# Reshaping a minibinder against a DinB-like protein

A tryptophan, the bulkiest of side chains, sits among histidines and charged residues at the site explored here. The target was a DinB-like domain-containing protein from Bacillaceae, and the binder was a 94-residue miniprotein. Nothing was measured at the bench: all structures and binding effects were computed.

Target sequence: MEKQNILLHYEQSIQWVQKLETLSEEQWRTPIKEGKWSIAEIIGHLIPWDMFIIKDRMPYFFKDIDLPKGPDAQALNDQAASESRVRTKEETIERFADTRKTLLSALQEMNDDLWSKELIIGKSTLSLAAYFQGMVEHDNHHFEQIKNVI

Starting binder: MDDEEFERALRAFSRLVREIPRRTANLDGREYKQEIEWMVEEFFRRNPEIRKALEEEGYSPEDVVNALLFFFEQGDPDSLSDFLEDLLRRVRRR

In silico complex, binder last:
């Protein structure tokens, strides 16, 4: 159940973000609110977070290794936002979709019995399912921000 | 929920988030999670109307705890602040 709902979210998110190609350049580039990111920056910053999971988390789950805290979020987000401001809308959406498809395939391959097992990441102990539910909530927060302005 | 209740709830939730680092500075693992669970339970005990509204929107106390655990480990303060505000705004519209 939890695995299936998480996989469904990831699958649906690709399709939803691909639909954003119909936005005008103005819609894509205008900050959603004064002092906040544009849609370009919001979608763009998801790419390196997905890459971090693929490269620095997935290979090490359940390998008798304590997992470190995540990267310096501010630095990662600032770099991603900067890159998104110069990337085209079409390239950003394509990179998001390609990266997320890779992550989705890796998650689909994980045995069902692993999803209830606990991980230790930094100071936290949470199940694999809870960890990815957090990613789902992060996505949904940003998708709601976008929905409020389109 | 009226505007005054919403603003009070937002301030209370912001206070909860600001207290987590102090309350958990010397805690790891299960103790860290348990303290956050206790803080969330205390918040909902003091704000039962918010608990009810969040549960009607599909957000259990456990979901809130898991979100806080995730956001603190991700270190994404802009998203955490906006997440809390957006969550409470959805409750307000009810």
């Amino acid at each position: 159940m939890e695995k299936q709902n998480i996989l469904l979210h990831y699958e649906q998110s690709i399709q939803w973000v691909q639909k954003l190609e119909t936005l005008s350049e103005e819609q894509w580039r205008t900050p959603i609110k004064e002092g906040k990111w544009s849609i370009a920056e919001i979608i763009g910053h998801l790419i390196p977070w997905d890459m971090f999971i693929i490269k620095d988390r997935m290979p090490y789950f359940f390998k008798d290794i304590d997992l470190p805290k995540g990267p310096d979020a501010q630095a990662l987000n600032d770099q991603a936002a900067s890159e998104s401001r110069v990337r085209t809308k079409e390239e950003t959406i394509e990179r998001f979709a390609d990266t997320r498809k890779t992550l989705l395939s890796a998650l689909q391959e994980m045995n069902d019995d692993l999803w209830s097992k606990e991980l230790i990441i930094g100071k936290s102990t949470l199940s694999l399912a809870a960890y990815f539910q957090g990613m789902v909530e992060h996505d949904n927060h940003h998708f709601e921000q976008i929905k409020n302005v389109i | 929920m009226d505007d005054e209740e919403f603003e009070r709830a937002l301030r209370a939730f912001s206070r909860l988030v600001r207290e987590i680092p102090r309350r958990t500075a010397n805690l790891d693992g299960r103790e860290y999670k348990q303290e956050i669970e206790w803080m969330v339970e205390e918040f909902f005990r003091r704000n039962p109307e918010i608990r009810k509204a969040l549960e009607e929107e599909g957000y259990s106390p456990e979901d809130v705890v898991n979100a806080l655990l995730f956001f603190f480990e991700q270190g994404d303060p802009d998203s955490l602040s906006d997440f809390l505000e957006d969550l409470l705004r959805r409750v307000r519209r009810r």

Each mutant was made from, and compared with, the running best. That was initially the starting binder, which could not be placed confidently on the target. Replacements always refer to the binder.

## 1. F71Y + D82V

Binder Phe71 in helix 4 and Asp82 in helix 5 had no reliable contacts to begin with. Replacing both was predicted to be harmful. The mutant also lacked a trustworthy pose, leaving no structural explanation, and was dropped.

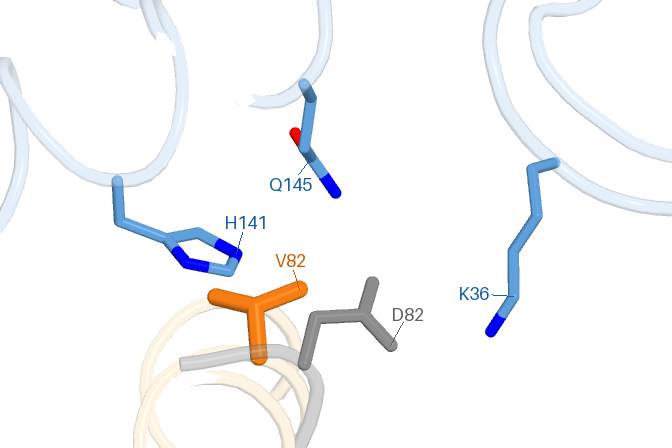
D82V near target Lys36, His141 and Gln145, with the old side chain gray, the new one orange and target residues blue. These views use one predicted model apiece and draw its polar contacts as dashes; the text counts only contacts that most of the models share.

## 2. A67L

Binder Ala67, in helix 4, likewise had no defined partner. Leucine improved predicted binding, and this mutant became the running best. The complex now had a credible pose, with Leu67 against target Glu137. Even glutamate has a nonpolar stretch of side chain, which leucine probably reached better than alanine.

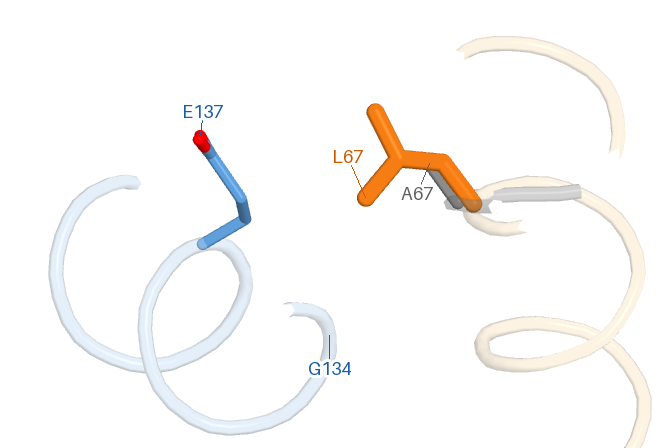
A67L beside target Gly134 and Glu137.

## 3. F70D

Binder Phe70, in helix 4, lay against target Tyr131, Gly134, Met135 and His138. Aspartate was predicted to destabilize the complex severely and was rejected. No dependable pose remained. Burying a charge against this largely nonpolar patch would mean shedding water with little in return, a likely cause.

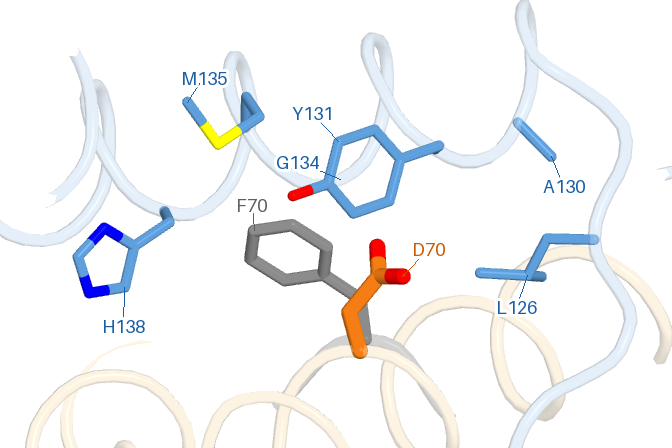
F70D overlaid on the earlier design's pose, with target Leu126, Ala130, Tyr131, Gly134, Met135 and His138.

## 4. F70L

The same binder ring, covering the target from Tyr131 to His138, next became leucine. Predicted affinity was lower, so Phe70 stayed. Leu70 touched target Leu126, Tyr131 and Gly134 but missed Met135 and His138, and the binder lost backbone hydrogen bonds to target Lys123. Nonpolar character alone was apparently insufficient; shape seemed to matter too.

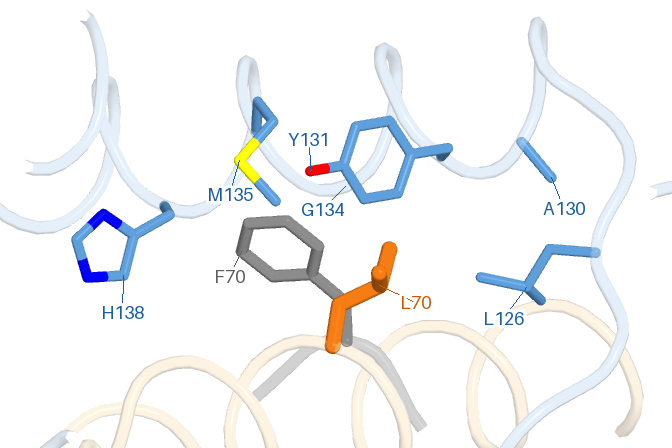
F70L among target Leu126, Ala130, Tyr131, Gly134, Met135 and His138.

## 5. L67Q + D78W

Binder Leu67 rested on target Glu137, while Asp78 in helix 5 only grazed target Lys36. Predicted binding was essentially unchanged, and neither replacement was kept. Gln67 still lay on Glu137, suggesting that reach mattered more than polarity there. Trp78 merely brushed target Trp37 and Asn77, leaving its large ring mostly unused.

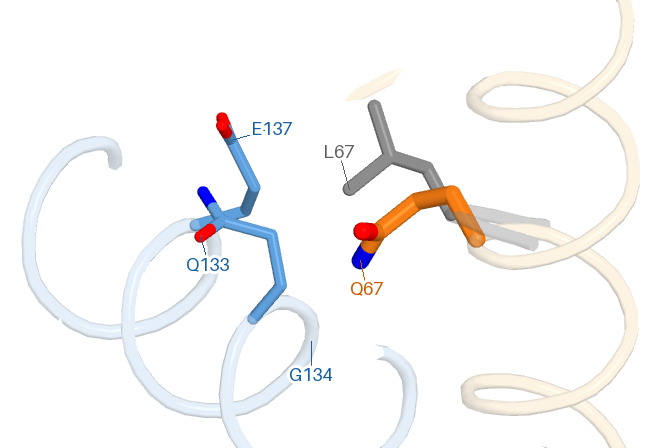
L67Q beside target Gln133, Gly134 and Glu137.

## 6. L69N

Binder Leu69, in helix 4, contacted Ser124 and Leu126 on a target strand. Asparagine was predicted to be harmless but offered no gain, so the running best stood. Asn69 kept only the Ser124 contact, and binder Glu73 traded its salt bridge with target Arg57 for a backbone hydrogen bond to target Gly70. A large hydrophobic residue seemed dispensable at position 69.

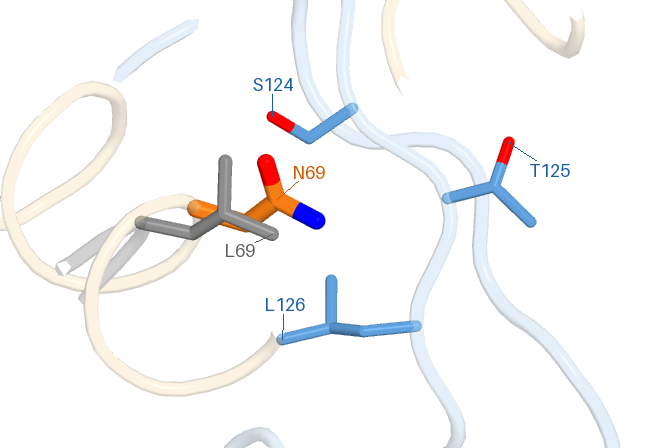
L69N beside target Ser124, Thr125 and Leu126.

## 7. L27Y + D82N

Binder Leu27, in a loop, made a backbone hydrogen bond with target Lys123, and Asp82 leaned on target His141. The pair was expected to hurt and was discarded. The pose became uncertain. Removing an acid near target Lys36 may have contributed, but the bulkier loop residue could equally have been responsible.

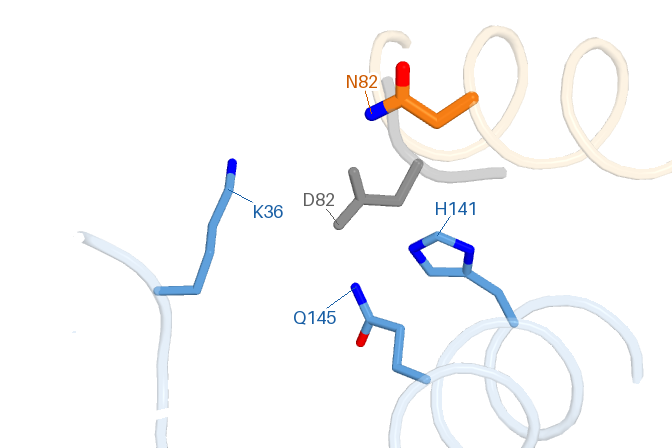
D82N near target Lys36, His141 and Gln145.

## 8. E73D

Binder Glu73, in helix 4, formed a salt bridge with target Arg57 and touched target Ile121. Shortening it by one carbon was predicted to stabilize the complex, and Asp73 was carried forward. Both interactions persisted, so the contacts did not explain the gain. A shorter side chain might lose less freedom on binding.

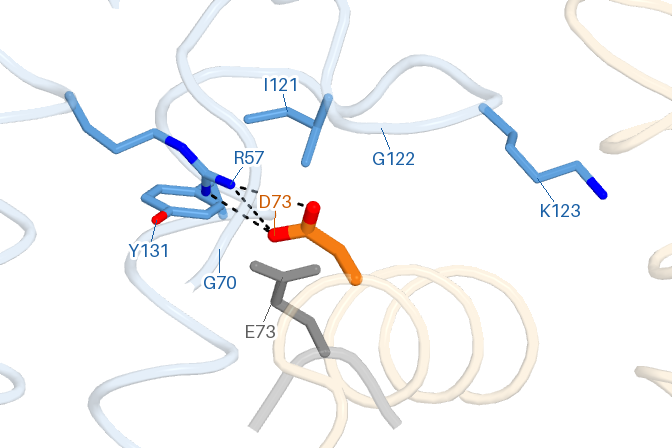
E73D with target Arg57, Gly70, Ile121, Gly122, Lys123 and Tyr131.

## 9. F70Y + Q74E

Binder Phe70 covered target Tyr131, Gly134 and Met135, and Gln74, one helical turn along, touched target Trp49. Predicted binding was sharply reduced, and the mutant was set aside. Tyr70 kept the same partners, but Glu74 left Trp49 to pair with target Arg57 and hydrogen-bond to Tyr131, while binder Asp73 lost its bridge to Arg57. The neighboring acids may have competed, though the new hydroxyl could also have been costly.

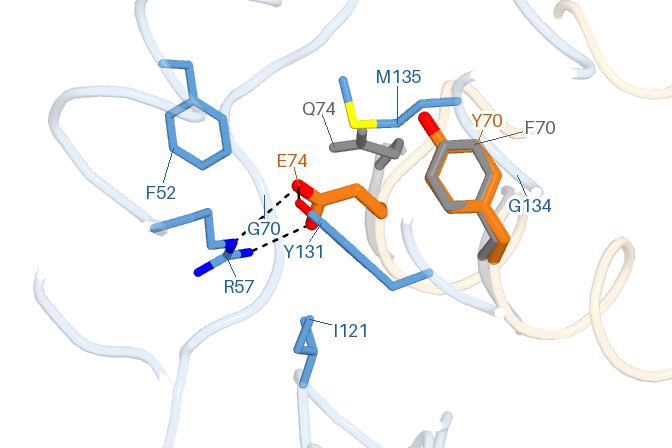
Q74E and F70Y with target Phe52, Arg57, Gly70, Ile121, Tyr131, Gly134 and Met135.

## 10. K33R + F70V

Binder Lys33, in helix 2, skimmed target Glu118, Ser124 and Thr125, while Phe70 occupied the Tyr131, Gly134 and Met135 patch. Together the replacements were expected to help, and both entered the running best. Arg33 hydrogen-bonded to the backbone of Thr125. Val70 retained all of phenylalanine's partners, including the Met135 that leucine had missed. Either the new bond or a compact fit could have supplied the gain.

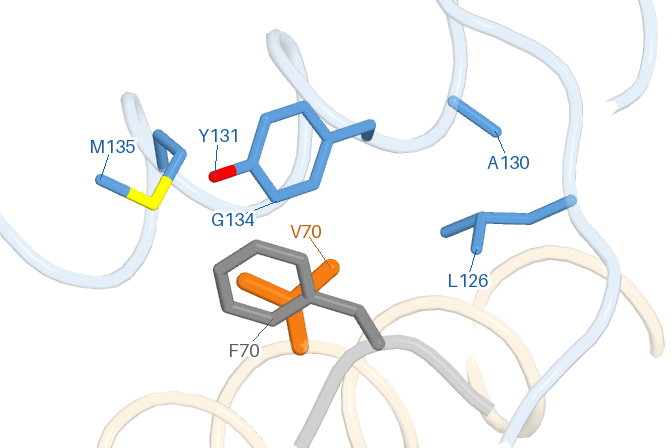
F70V among target Leu126, Ala130, Tyr131, Gly134 and Met135.

## 11. G75D

Binder Gly75, in the loop after helix 4, lightly touched target Ala73 and Asn77. Aspartate lowered predicted affinity and was not kept. It only grazed Ala73, while binder Phe71, Asp76 and Ser79 lost packing against target Glu137, His138 and His141, respectively. Glycine permits unusual backbone angles, which may have helped this loop position its neighbors.

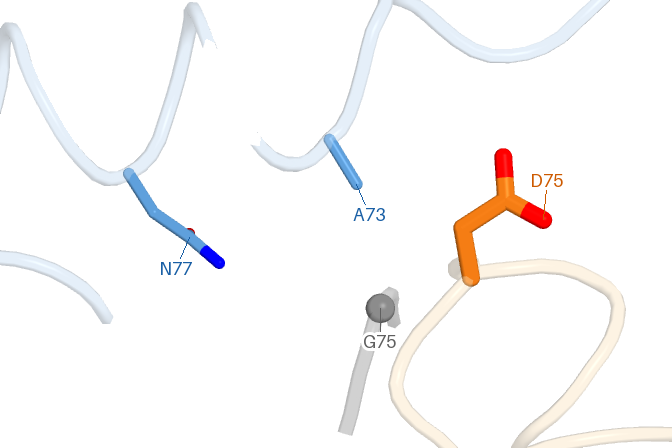
G75D near target Ala73 and Asn77.

## 12. R33L + F83V

Binder Arg33 bonded to the backbone of target Thr125, and Phe83 in helix 5 lay on target His141. This combination was predicted to be very harmful and was abandoned. Leu33, whose side chain cannot donate hydrogen bonds, hardly reached Thr125. Val83 still met His141, but without an aromatic face. Either loss was a plausible cause.

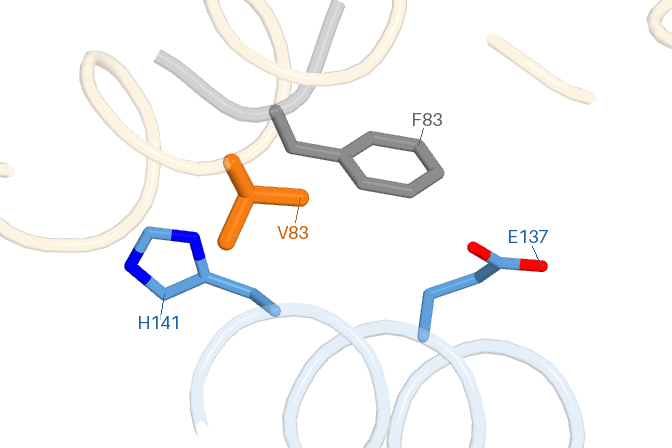
F83V beside target Glu137 and His141.

## 13. Y32M + V70S

Binder Tyr32, in helix 2, rested on target Lys123 and Ser124, and Val70 sat on target Tyr131, Gly134 and Met135. Predicted affinity was far lower, and both original residues stayed. Met32 retained only Lys123. Ser70 touched Tyr131 and hydrogen-bonded to its backbone but gave up Gly134 and Met135. The added bond probably could not repay the packing lost across both positions.

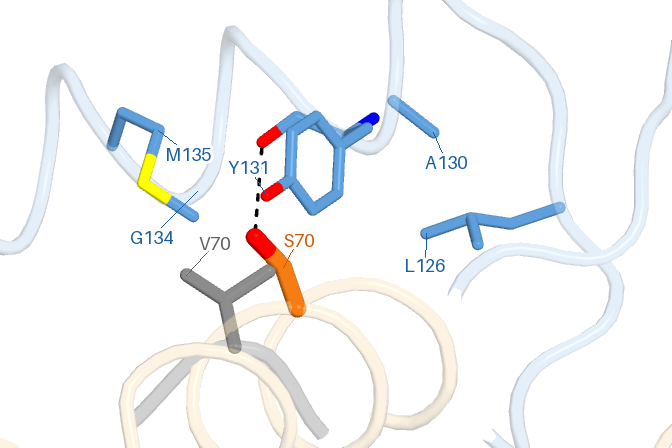
V70S among target Leu126, Ala130, Tyr131, Gly134 and Met135.

## 14. D28R + Q74M

Binder Asp28, in a loop, made glancing contact with target Lys123. Gln74 touched target Trp49 and Met135 and had a backbone hydrogen bond with target Asn77. Predicted binding was improved, giving a new running best. Arg28 bonded to the backbone of target Gly122, and Met74 added target His138 to glutamine's contacts. Flexible, nonpolar methionine plausibly suited these rings, although its contribution could not be separated from arginine's.

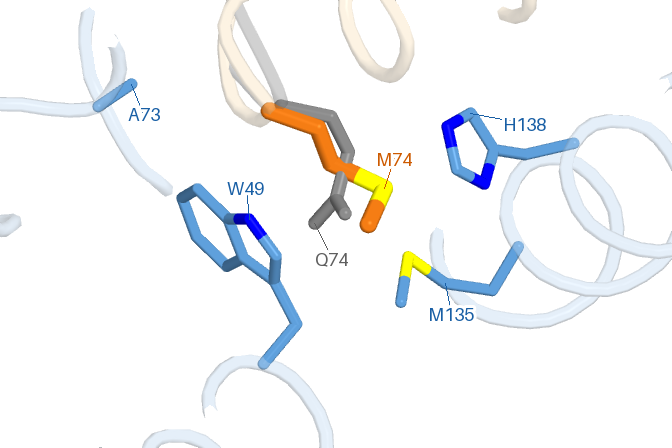
Q74M among target Trp49, Ala73, Met135 and His138.

## 15. V70A + S79E + F83Q

Binder Val70 spanned target Tyr131, Gly134 and Met135. In helix 5, Ser79 and Phe83 both touched target His141, Ser79 also through a backbone hydrogen bond. The set was expected to hurt badly and was rejected. Ala70 reached only Tyr131. Glu79 hydrogen-bonded to target His45, His138 and His142, and Gln83 lay against His138 and His141. Lost nonpolar surface at positions 70 and 83 may have outweighed the new polar contacts.

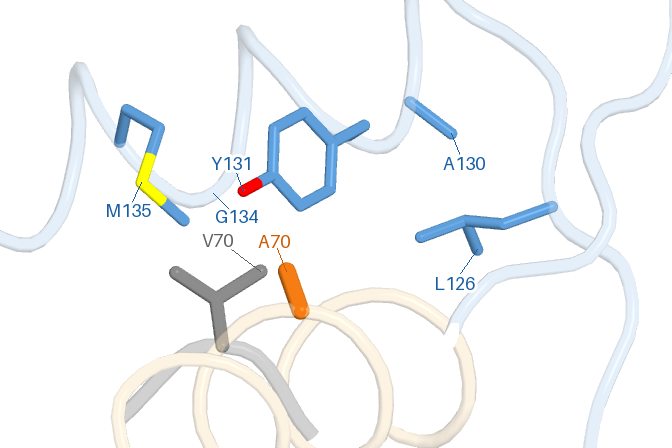
V70A among target Leu126, Ala130, Tyr131, Gly134 and Met135.

## 16. L69A + S79E + D82E

Binder Leu69 touched target Ser124, Ser79 engaged target His141, and Asp82 formed a salt bridge with target Lys36. These replacements were predicted to be helpful, and all were adopted. Ala69 settled against target Leu126. Glu79 paired with Lys36, hydrogen-bonded to target His141 and Gln145, and touched His142. Glu82 kept the Lys36 bridge and added packing on His141. Longer acids likely suited this polar patch. Since S79E also appeared in mutant 15, its value may have depended on the accompanying residues.

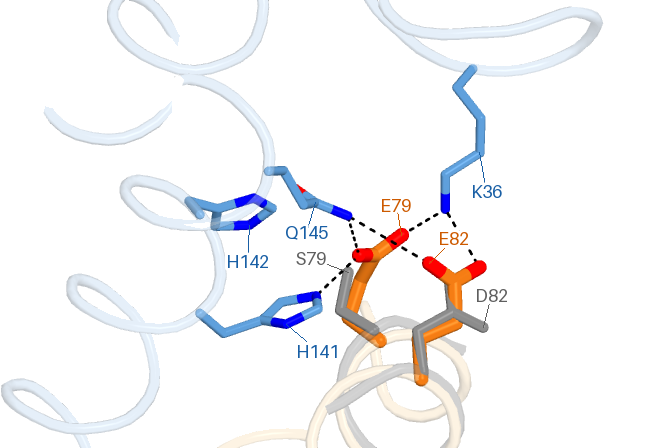
S79E and D82E with target Lys36, His141, His142 and Gln145.

## 17. D73W + E79T

Binder Asp73 paired with target Arg57 and touched Gly122, while Glu79 linked target Lys36, His141, His142 and Gln145. The replacements were predicted to destabilize the complex greatly, and neither survived. Trp73 spread over target Trp49, Phe52, Ile121, Gly122 and Tyr131, whereas Thr79 only touched His141. The extra packing apparently could not make up for the lost salt bridges and hydrogen bonds.

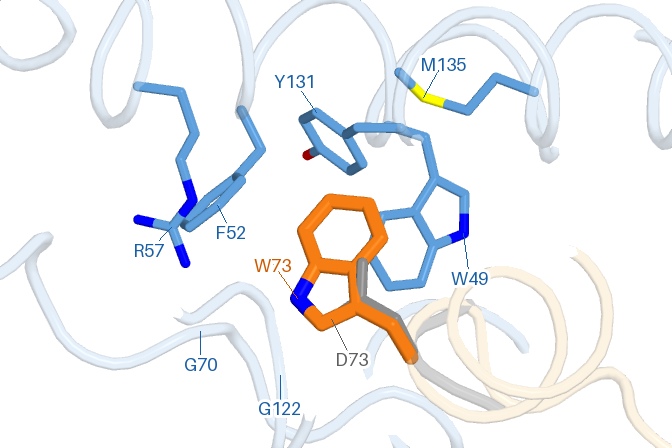
D73W among target Trp49, Phe52, Arg57, Gly70, Gly122, Tyr131 and Met135.

## The final design

Mutant 16 was the overall best, with a confidently modelled interface and far better predicted binding than the start. It carried D28R + K33R + A67L + L69A + F70V + E73D + Q74M + S79E + D82E.

Final binder: MDDEEFERALRAFSRLVREIPRRTANLRGREYRQEIEWMVEEFFRRNPEIRKALEEEGYSPEDVVNLLAVFFDMGDPDELSEFLEDLLRRVRRR

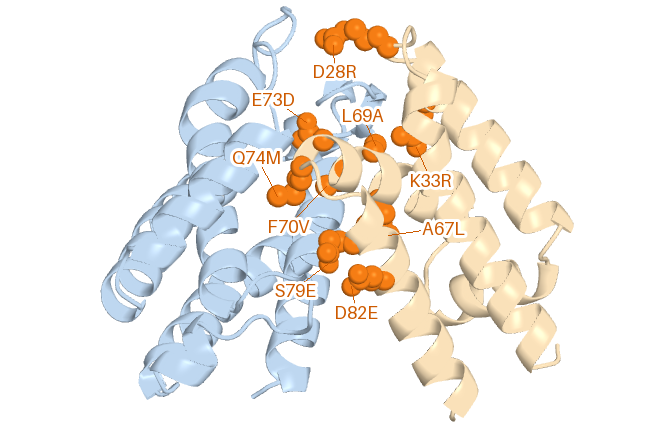
The final complex, with the target pale blue, the binder pale orange and side chains that differ from the start as orange spheres.

## What this target wants

The predictions favored a nonpolar center on binder helix 4: valine at 70 covering target Tyr131, Gly134 and Met135, and methionine at 74 against Trp49, Met135 and His138. Binder position 67 suited a side chain long enough to reach target Glu137, while 69 tolerated smaller residues.

Around that center, they favored acids: aspartate at binder position 73 for target Arg57, and glutamates at 79 and 82 for target Lys36 and the His141 region, with Phe83 alongside. Binder Arg28, Tyr32 and Arg33 held the target segment from Ile120 to Thr125. Many of these preferences came from combined replacements and remained tentative individually.

The predictions argued against aspartate or leucine at binder position 70 and aspartate in place of Gly75. Less directly, they disfavored shrinking Val70, adding an acid at 74, removing the ring at 83, or trading salt bridges for bulk.